# Interface mutations in a minibinder against a bacterial DUF4031 protein

The starting design was a helical minibinder of 93 residues, modelled against a bacterial DUF4031 domain-containing protein.

Target sequence: MVYVDNMKAPYRRMLMCHMAADTVEELHEMADHIGIQRKWFQNKPRFPHYDICQTKKALAIGAGAIAITQKELVTFFRRNI

Starting design: GLSEAELRRILEIYAEGFEENADFYRRMAAGELSQAEFEAMAEEDFAEAEDAQDLEMLVDFQRDLRRIARELGLPSARGRSRVLERELRRILA

Structure prediction before any mutation:
Amino acid sequence: MVYVDNMKAPYRRMLMCHMAADTVEELHEMADHIGIQRKWFQNKPRFPHYDICQTKKALAIGAGAIAITQKELVTFFRRNI
Amino acid sequence: GLSEAELRRILEIYAEGFEENADFYRRMAAGELSQAEFEAMAEEDFAEAEDAQDLEMLVDFQRDLRRIARELGLPSARGRSRVLERELRRILA
């Protein structure tokens, strides 16, 4: 399953959010599908993700990604540090 | 694809999230933005890019934004974008 959060972090003219998934394979498949380049991948061990703009977020949802809150995403990928 | 309503919602989200840019996105959605104004915004964004990765993200954003405008039949994206085509050639070269 692929998830997109509700963050709206300003970057240039874009509003960025996170895209993450249950597996890195699913994450990269969605990124390829919506036109995100692999070199934009944030390869963090506890939180592998892409930062995506609202345009890409809408495309991801249209392709089956689930919209969740930023709090839900943090809870899902991090339990203890 | 995305519906016309979903595409217009994207423009509304950008307008709501940026008071500084709100007028630009509203004018685009209302069909009040010219192609020359759209080109000038893109050129400004590309000139302010900090590095090659930043430029590529901005070019990709502009490509998607122009596709949204074209899908909605907006006058801002009816012609070819010389600025966008130039940068795409540089990235793909």

Binder L2 and helix 1 lay against target Q54, T55, A58 and L59. The middle of the binder surrounded a target loop bearing R12 and R13, while helix 4 covered target M14 and W40 and paired acidic side chains with target R12, K39 and K56. All structures and effects on binding were computed rather than measured. Each design was compared with its parent, the best design up to that point.

## G17W and A49L

For binding to the target, G17W with A49L was predicted to be strongly detrimental. Binder G17 in helix 1 had only grazed target L15, and loop residue A49 had made no lasting contact. The variant could not be placed reliably and was discarded. Tryptophan may not fit where glycine sat, although neither mutation was tested alone.

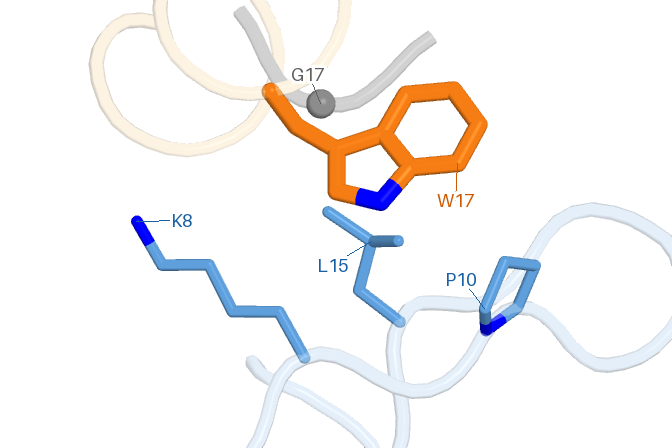
G17W near target K8, P10 and L15, with the old side chain in gray, the new one in orange and target residues in blue. These views use one predicted model apiece and draw its polar contacts as dashes; some don't hold up in repeat predictions, and the text doesn't count them.

## F18L

The predicted effect of F18L on affinity was beneficial. In this binder loop, leucine retained the contacts of phenylalanine with target P10, R13, M14 and L15. Elsewhere, binder M57 gained contact with target M14, and binder D60 parted from target W40. The smaller hydrophobic side chain may have fitted the same surface more easily. This design became the parent.

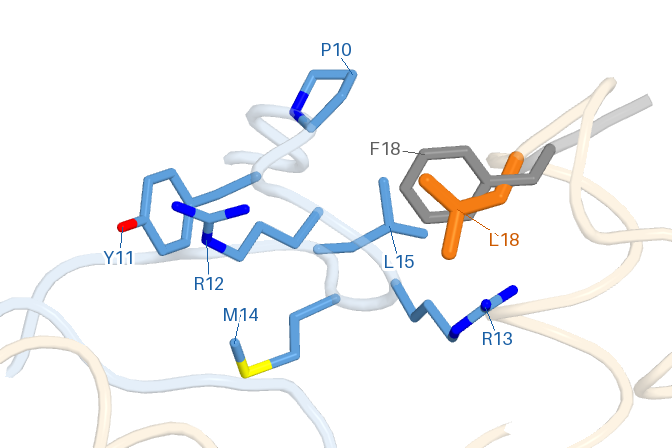
F18L beside target residues P10 through L15.

## I10R and D60E

Built from the new parent, the I10R and D60E variant was computed to be a much weaker binder. Binder I10 in helix 1 had rested against target T55 and A58, and binder D60 in helix 4 had formed a salt bridge with target K56. No dependable binding mode emerged. A charge in the hydrophobic contact, or a longer acid in the salt bridge, could have been responsible.

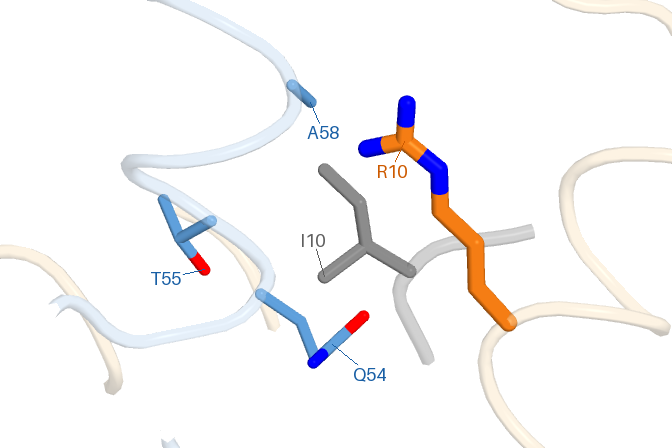
I10R with target Q54, T55 and A58.

## Y14P and N21D

In terms of predicted binding, Y14P with N21D was highly unfavorable. Binder Y14 had touched target M14, L15 and Q54 and hydrogen-bonded to Q54 and T55, while binder N21 in helix 2 had adjoined target R13. The variant's position on the target was uncertain. Proline lacks a backbone amide hydrogen and may have disrupted helix 1, though N21D could also have contributed.

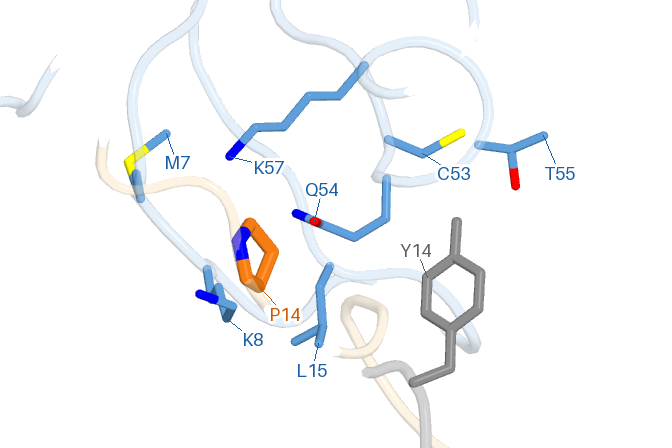
Y14P laid onto the parent's pose, near target L15, Q54 and T55.

## Q53T and D54G

The expected effect of Q53T with D54G, both in helix 4, was a large loss of affinity. Threonine kept contact with target W40 but not K39. Glycine gave up the aspartate's hydrogen bond to target Y11 and salt bridge with R12. The binder shifted, and its L58 also left target R12. Removing the carboxylate plausibly released an anchor, and both new residues tend to weaken helices.

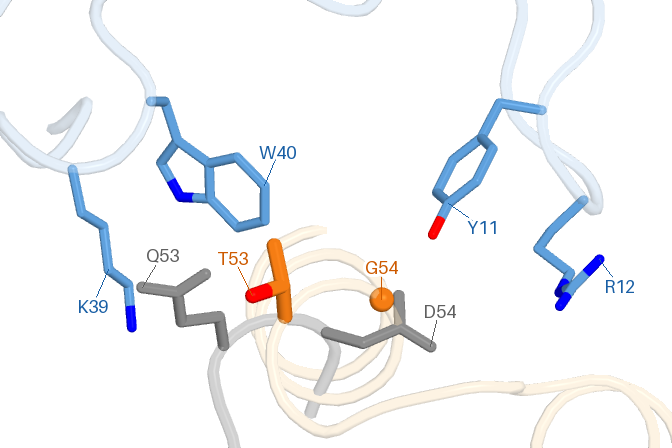
Q53T and D54G with target Y11, R12, K39 and W40.

## L18F and E56A

The design combining L18F and E56A was modelled as far weaker than its parent. The restored phenylalanine met only target P10, whereas leucine had also reached R13, M14 and L15. Alanine in helix 4 removed a salt bridge with target K39, and binder Y14 lost its hydrogen bonds to target T55. Both the reversion and the missing charge pair may have mattered.

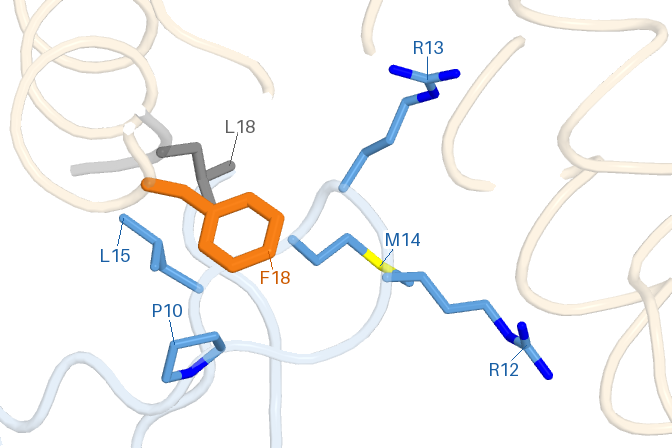
L18F among target P10, R13, M14 and L15.

## Q53E

As far as binding was concerned, Q53E was predicted to be about neutral. Binder Q53 had leaned on target K39 and W40, and glutamate retained only the W40 contact. The added charge formed no salt bridge with the lysine, which may explain the lack of benefit. The parent was retained.

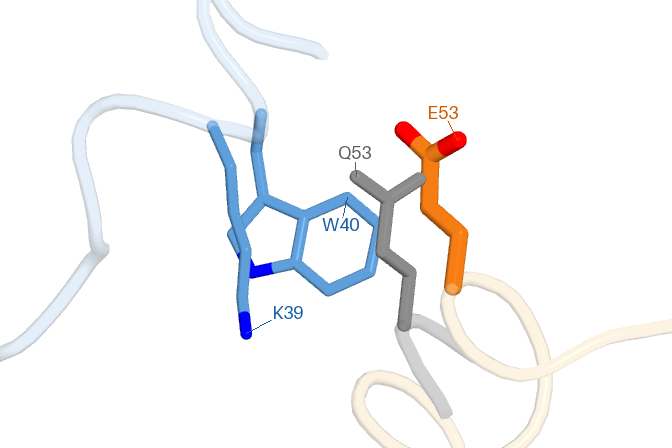
Q53E next to target K39 and W40.

## G17I and Q53I

The computed effect of G17I with Q53I on affinity was severely detrimental. Binder G17 had lain close to target L15, and binder Q53 against target K39 and W40, but the variant found no well-defined placement. As with G17W, crowding at binder position 17 was a plausible cause, again confounded by a second mutation.

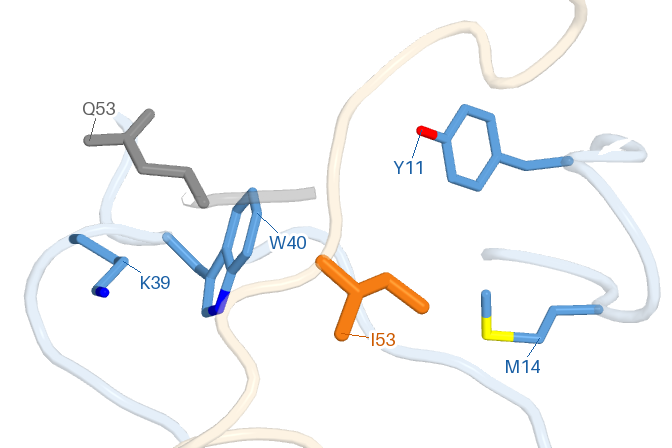
Q53I superimposed on the parent's pose, with target Y11, M14, K39 and W40.

## Y14N and Q62W

The Y14N and Q62W variant, made from the F18L parent, was predicted to be the stronger binder. Asparagine stayed against target Q54 but lost the tyrosine's hydrogen bonds and its contacts with target M14 and L15. In helix 4, where Q62 had made no steady contact, tryptophan reached target R13. That arginine also gained binder F24, while losing a salt bridge with binder E44 and close packing with D45.

Aromatic rings interact favorably with arginine, so the new surroundings of target R13 may have outweighed the losses, although the mutations were not separated. Both were carried forward.

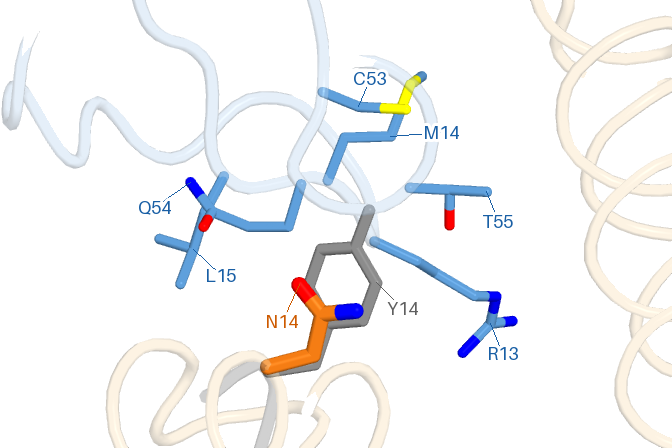
Y14N with target M14, L15, Q54 and T55.

## A49W and D64E

For target binding, A49W with D64E was expected to be very damaging. Binder A49 had skimmed target R12, while binder D64 in helix 4 had contacted target T55 and paired with K56. The modelled complex was too uncertain to assign new contacts. Either added bulk in the loop or altered salt-bridge geometry could account for the result.

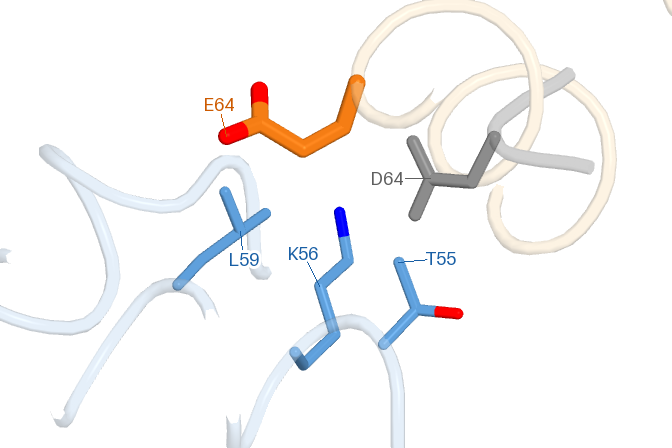
D64E laid onto the parent's pose, beside target T55, K56 and L59.

## F61D and I68V

Little effect on affinity was expected from F61D with I68V, both in helix 4. Aspartate kept the phenylalanine's contact with target M14 but not R13, and valine met target T55 more closely than isoleucine had. Binder N21 gained a hydrogen bond to the target R12 backbone, whereas binder D54 and D60 lost their polar links to target Y11 and K56, respectively. Gains and losses may have cancelled, and neither mutation was kept.

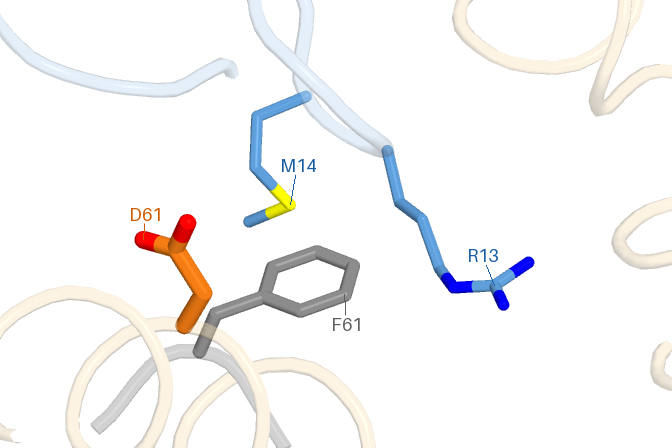
F61D beside target R13 and M14.

## D64S

The D64S variant was predicted to bind more weakly than the parent. Serine only brushed target T55 and K56, where aspartate had provided packing and a salt bridge. Binder F24 and D60 also lost contact with target R13 and W40, respectively. This single mutation suggested that a short, neutral side chain could not replace the acid.

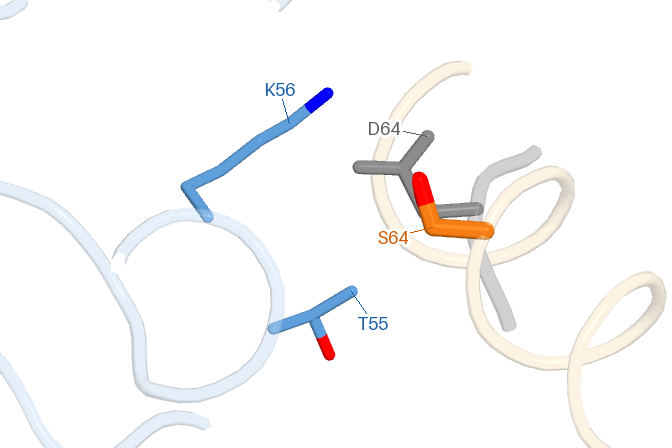
D64S with target T55 and K56.

## D54E

With respect to predicted binding, D54E was essentially neutral. Glutamate preserved the hydrogen bond to target Y11 and the salt bridge with R12, although binder D60 lost contact with target W40. The site appeared to accept a carboxylate on either length of side chain. The parent was unchanged.

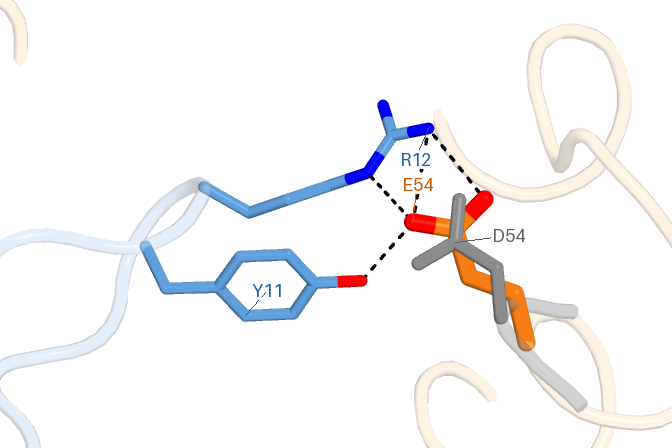
D54E with target Y11 and R12.

## L2I and E48V

The modelled effect of L2I with E48V on affinity was detrimental. Near the binder's N terminus, isoleucine covered target A58 and L59 as leucine had. In helix 3, valine made only marginal contact with target R12, like the glutamate before it. The contacts did not explain the decline.

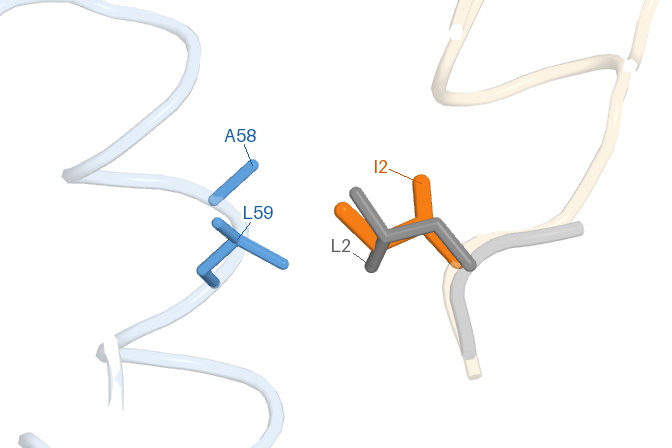
L2I beside target A58 and L59.

## N14M and M57V

The design carrying N14M and M57V was computed to be the weaker binder. At binder position 14, methionine touched target Q54 just as asparagine had. Valine in helix 4 kept the contact with target W40 and added target M14, while binder Q53 lost its contact with W40. The cause was unclear, though β-branched valine generally suits a helix less well than methionine.

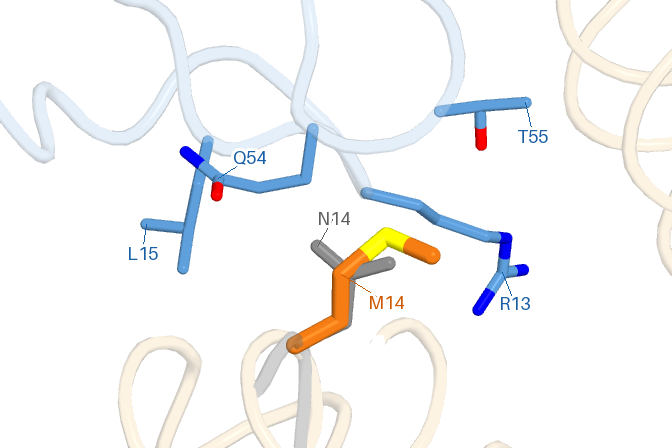
N14M with target R13, L15, Q54 and T55.

## E56T and M57W

As for binding the target, E56T with M57W was predicted to be unfavorable. Threonine exchanged the salt bridge with target K39 for a glancing contact with Q37. Tryptophan reached target M14 as well as W40, but binder Q53 and D60 both lost contact with W40. The larger ring apparently did not make up for these losses.

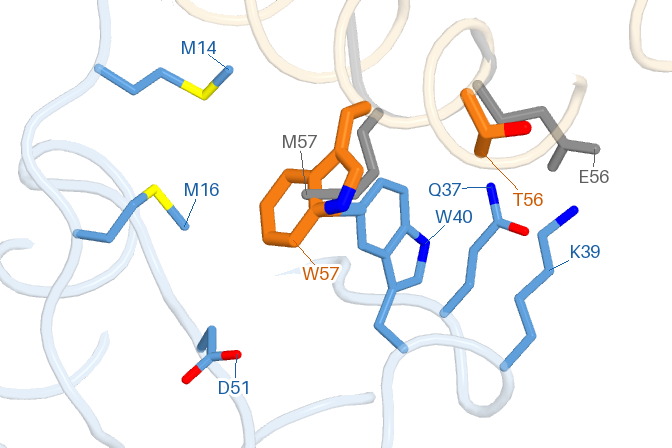
M57W and E56T near target M14, Q37, K39 and W40.

## Q53D and D54E

The expected effect of Q53D with D54E on affinity was beneficial. Binder Q53 had touched only target W40 in this parent, whereas aspartate also lay against target K39 and formed a salt bridge with it. Binder E54 maintained the links to target Y11 and R12. Because D54E alone had been neutral, the gain probably came from Q53D, perhaps helped by its longer neighbor. This design became the parent.

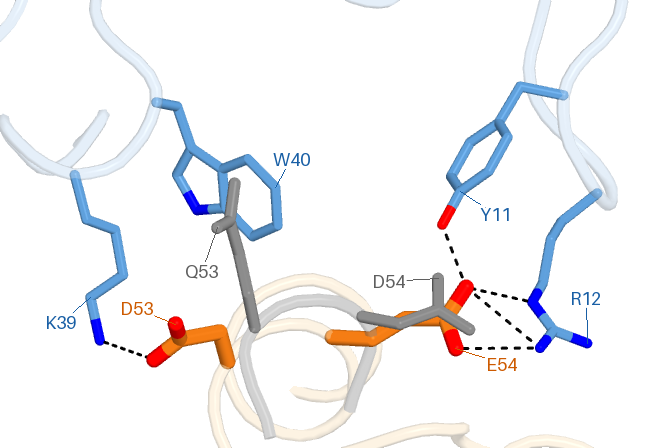
Q53D and D54E with target Y11, R12, K39 and W40.

## F61W

Built from that parent, the F61W variant was predicted to bind less tightly. Tryptophan contacted target R13 and M14 as phenylalanine had, but binder W62 lost its contact with R13. The bulkier ring may have interfered with its neighbor, and the mutation was dropped.

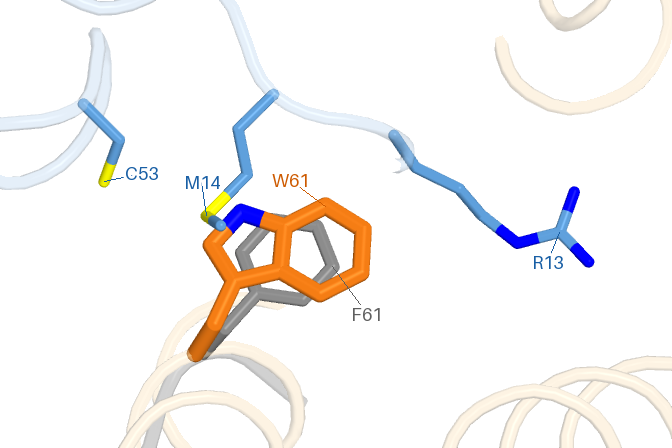
F61W with target R13, M14 and C53.

## Y14N, F18L, Q53D, D54E and Q62W together

The best design overall carried these five mutations. It was predicted to bind far better than the starting design, through a well-defined interface.

Final design: GLSEAELRRILEINAEGLEENADFYRRMAAGELSQAEFEAMAEEDFAEAEDADELEMLVDFWRDLRRIARELGLPSARGRSRVLERELRRILA

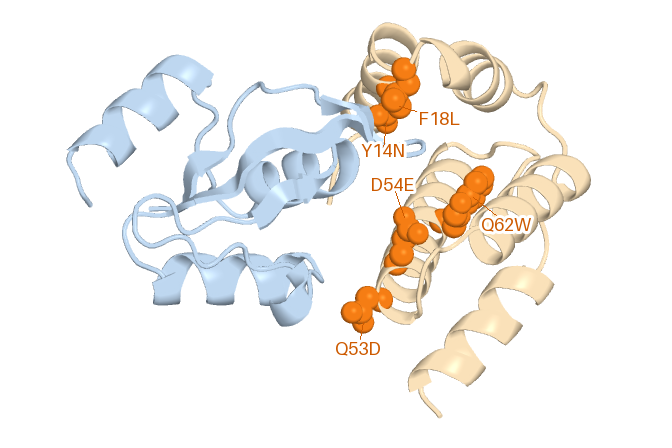
The final complex, with the target in pale blue, the binder in pale orange and side chains that differ from the start as orange spheres.

The predictions favored acidic side chains facing the target's basic residues: binder D45 at R13, E54 at R12, D53 and E56 at K39, and D60 and D64 at K56. Either acid served at binder position 54, but only aspartate formed a salt bridge from position 53. Around target R13, the preferred design placed binder L18 and the aromatic F24, F61 and W62, although F61 was replaceable in one combination. Binder M57 covered target Y11, M14 and W40, while binder L2, I10, I13 and N14 lined the target helix spanning Q54 to L59.

The predictions disfavored serine at binder position 64 and tryptophan at 61. With less certainty, because the mutations came in pairs, they also argued against removing the acids at 54 and 56, adding bulk at 17 or 49, and introducing arginine at 10 or proline at 14.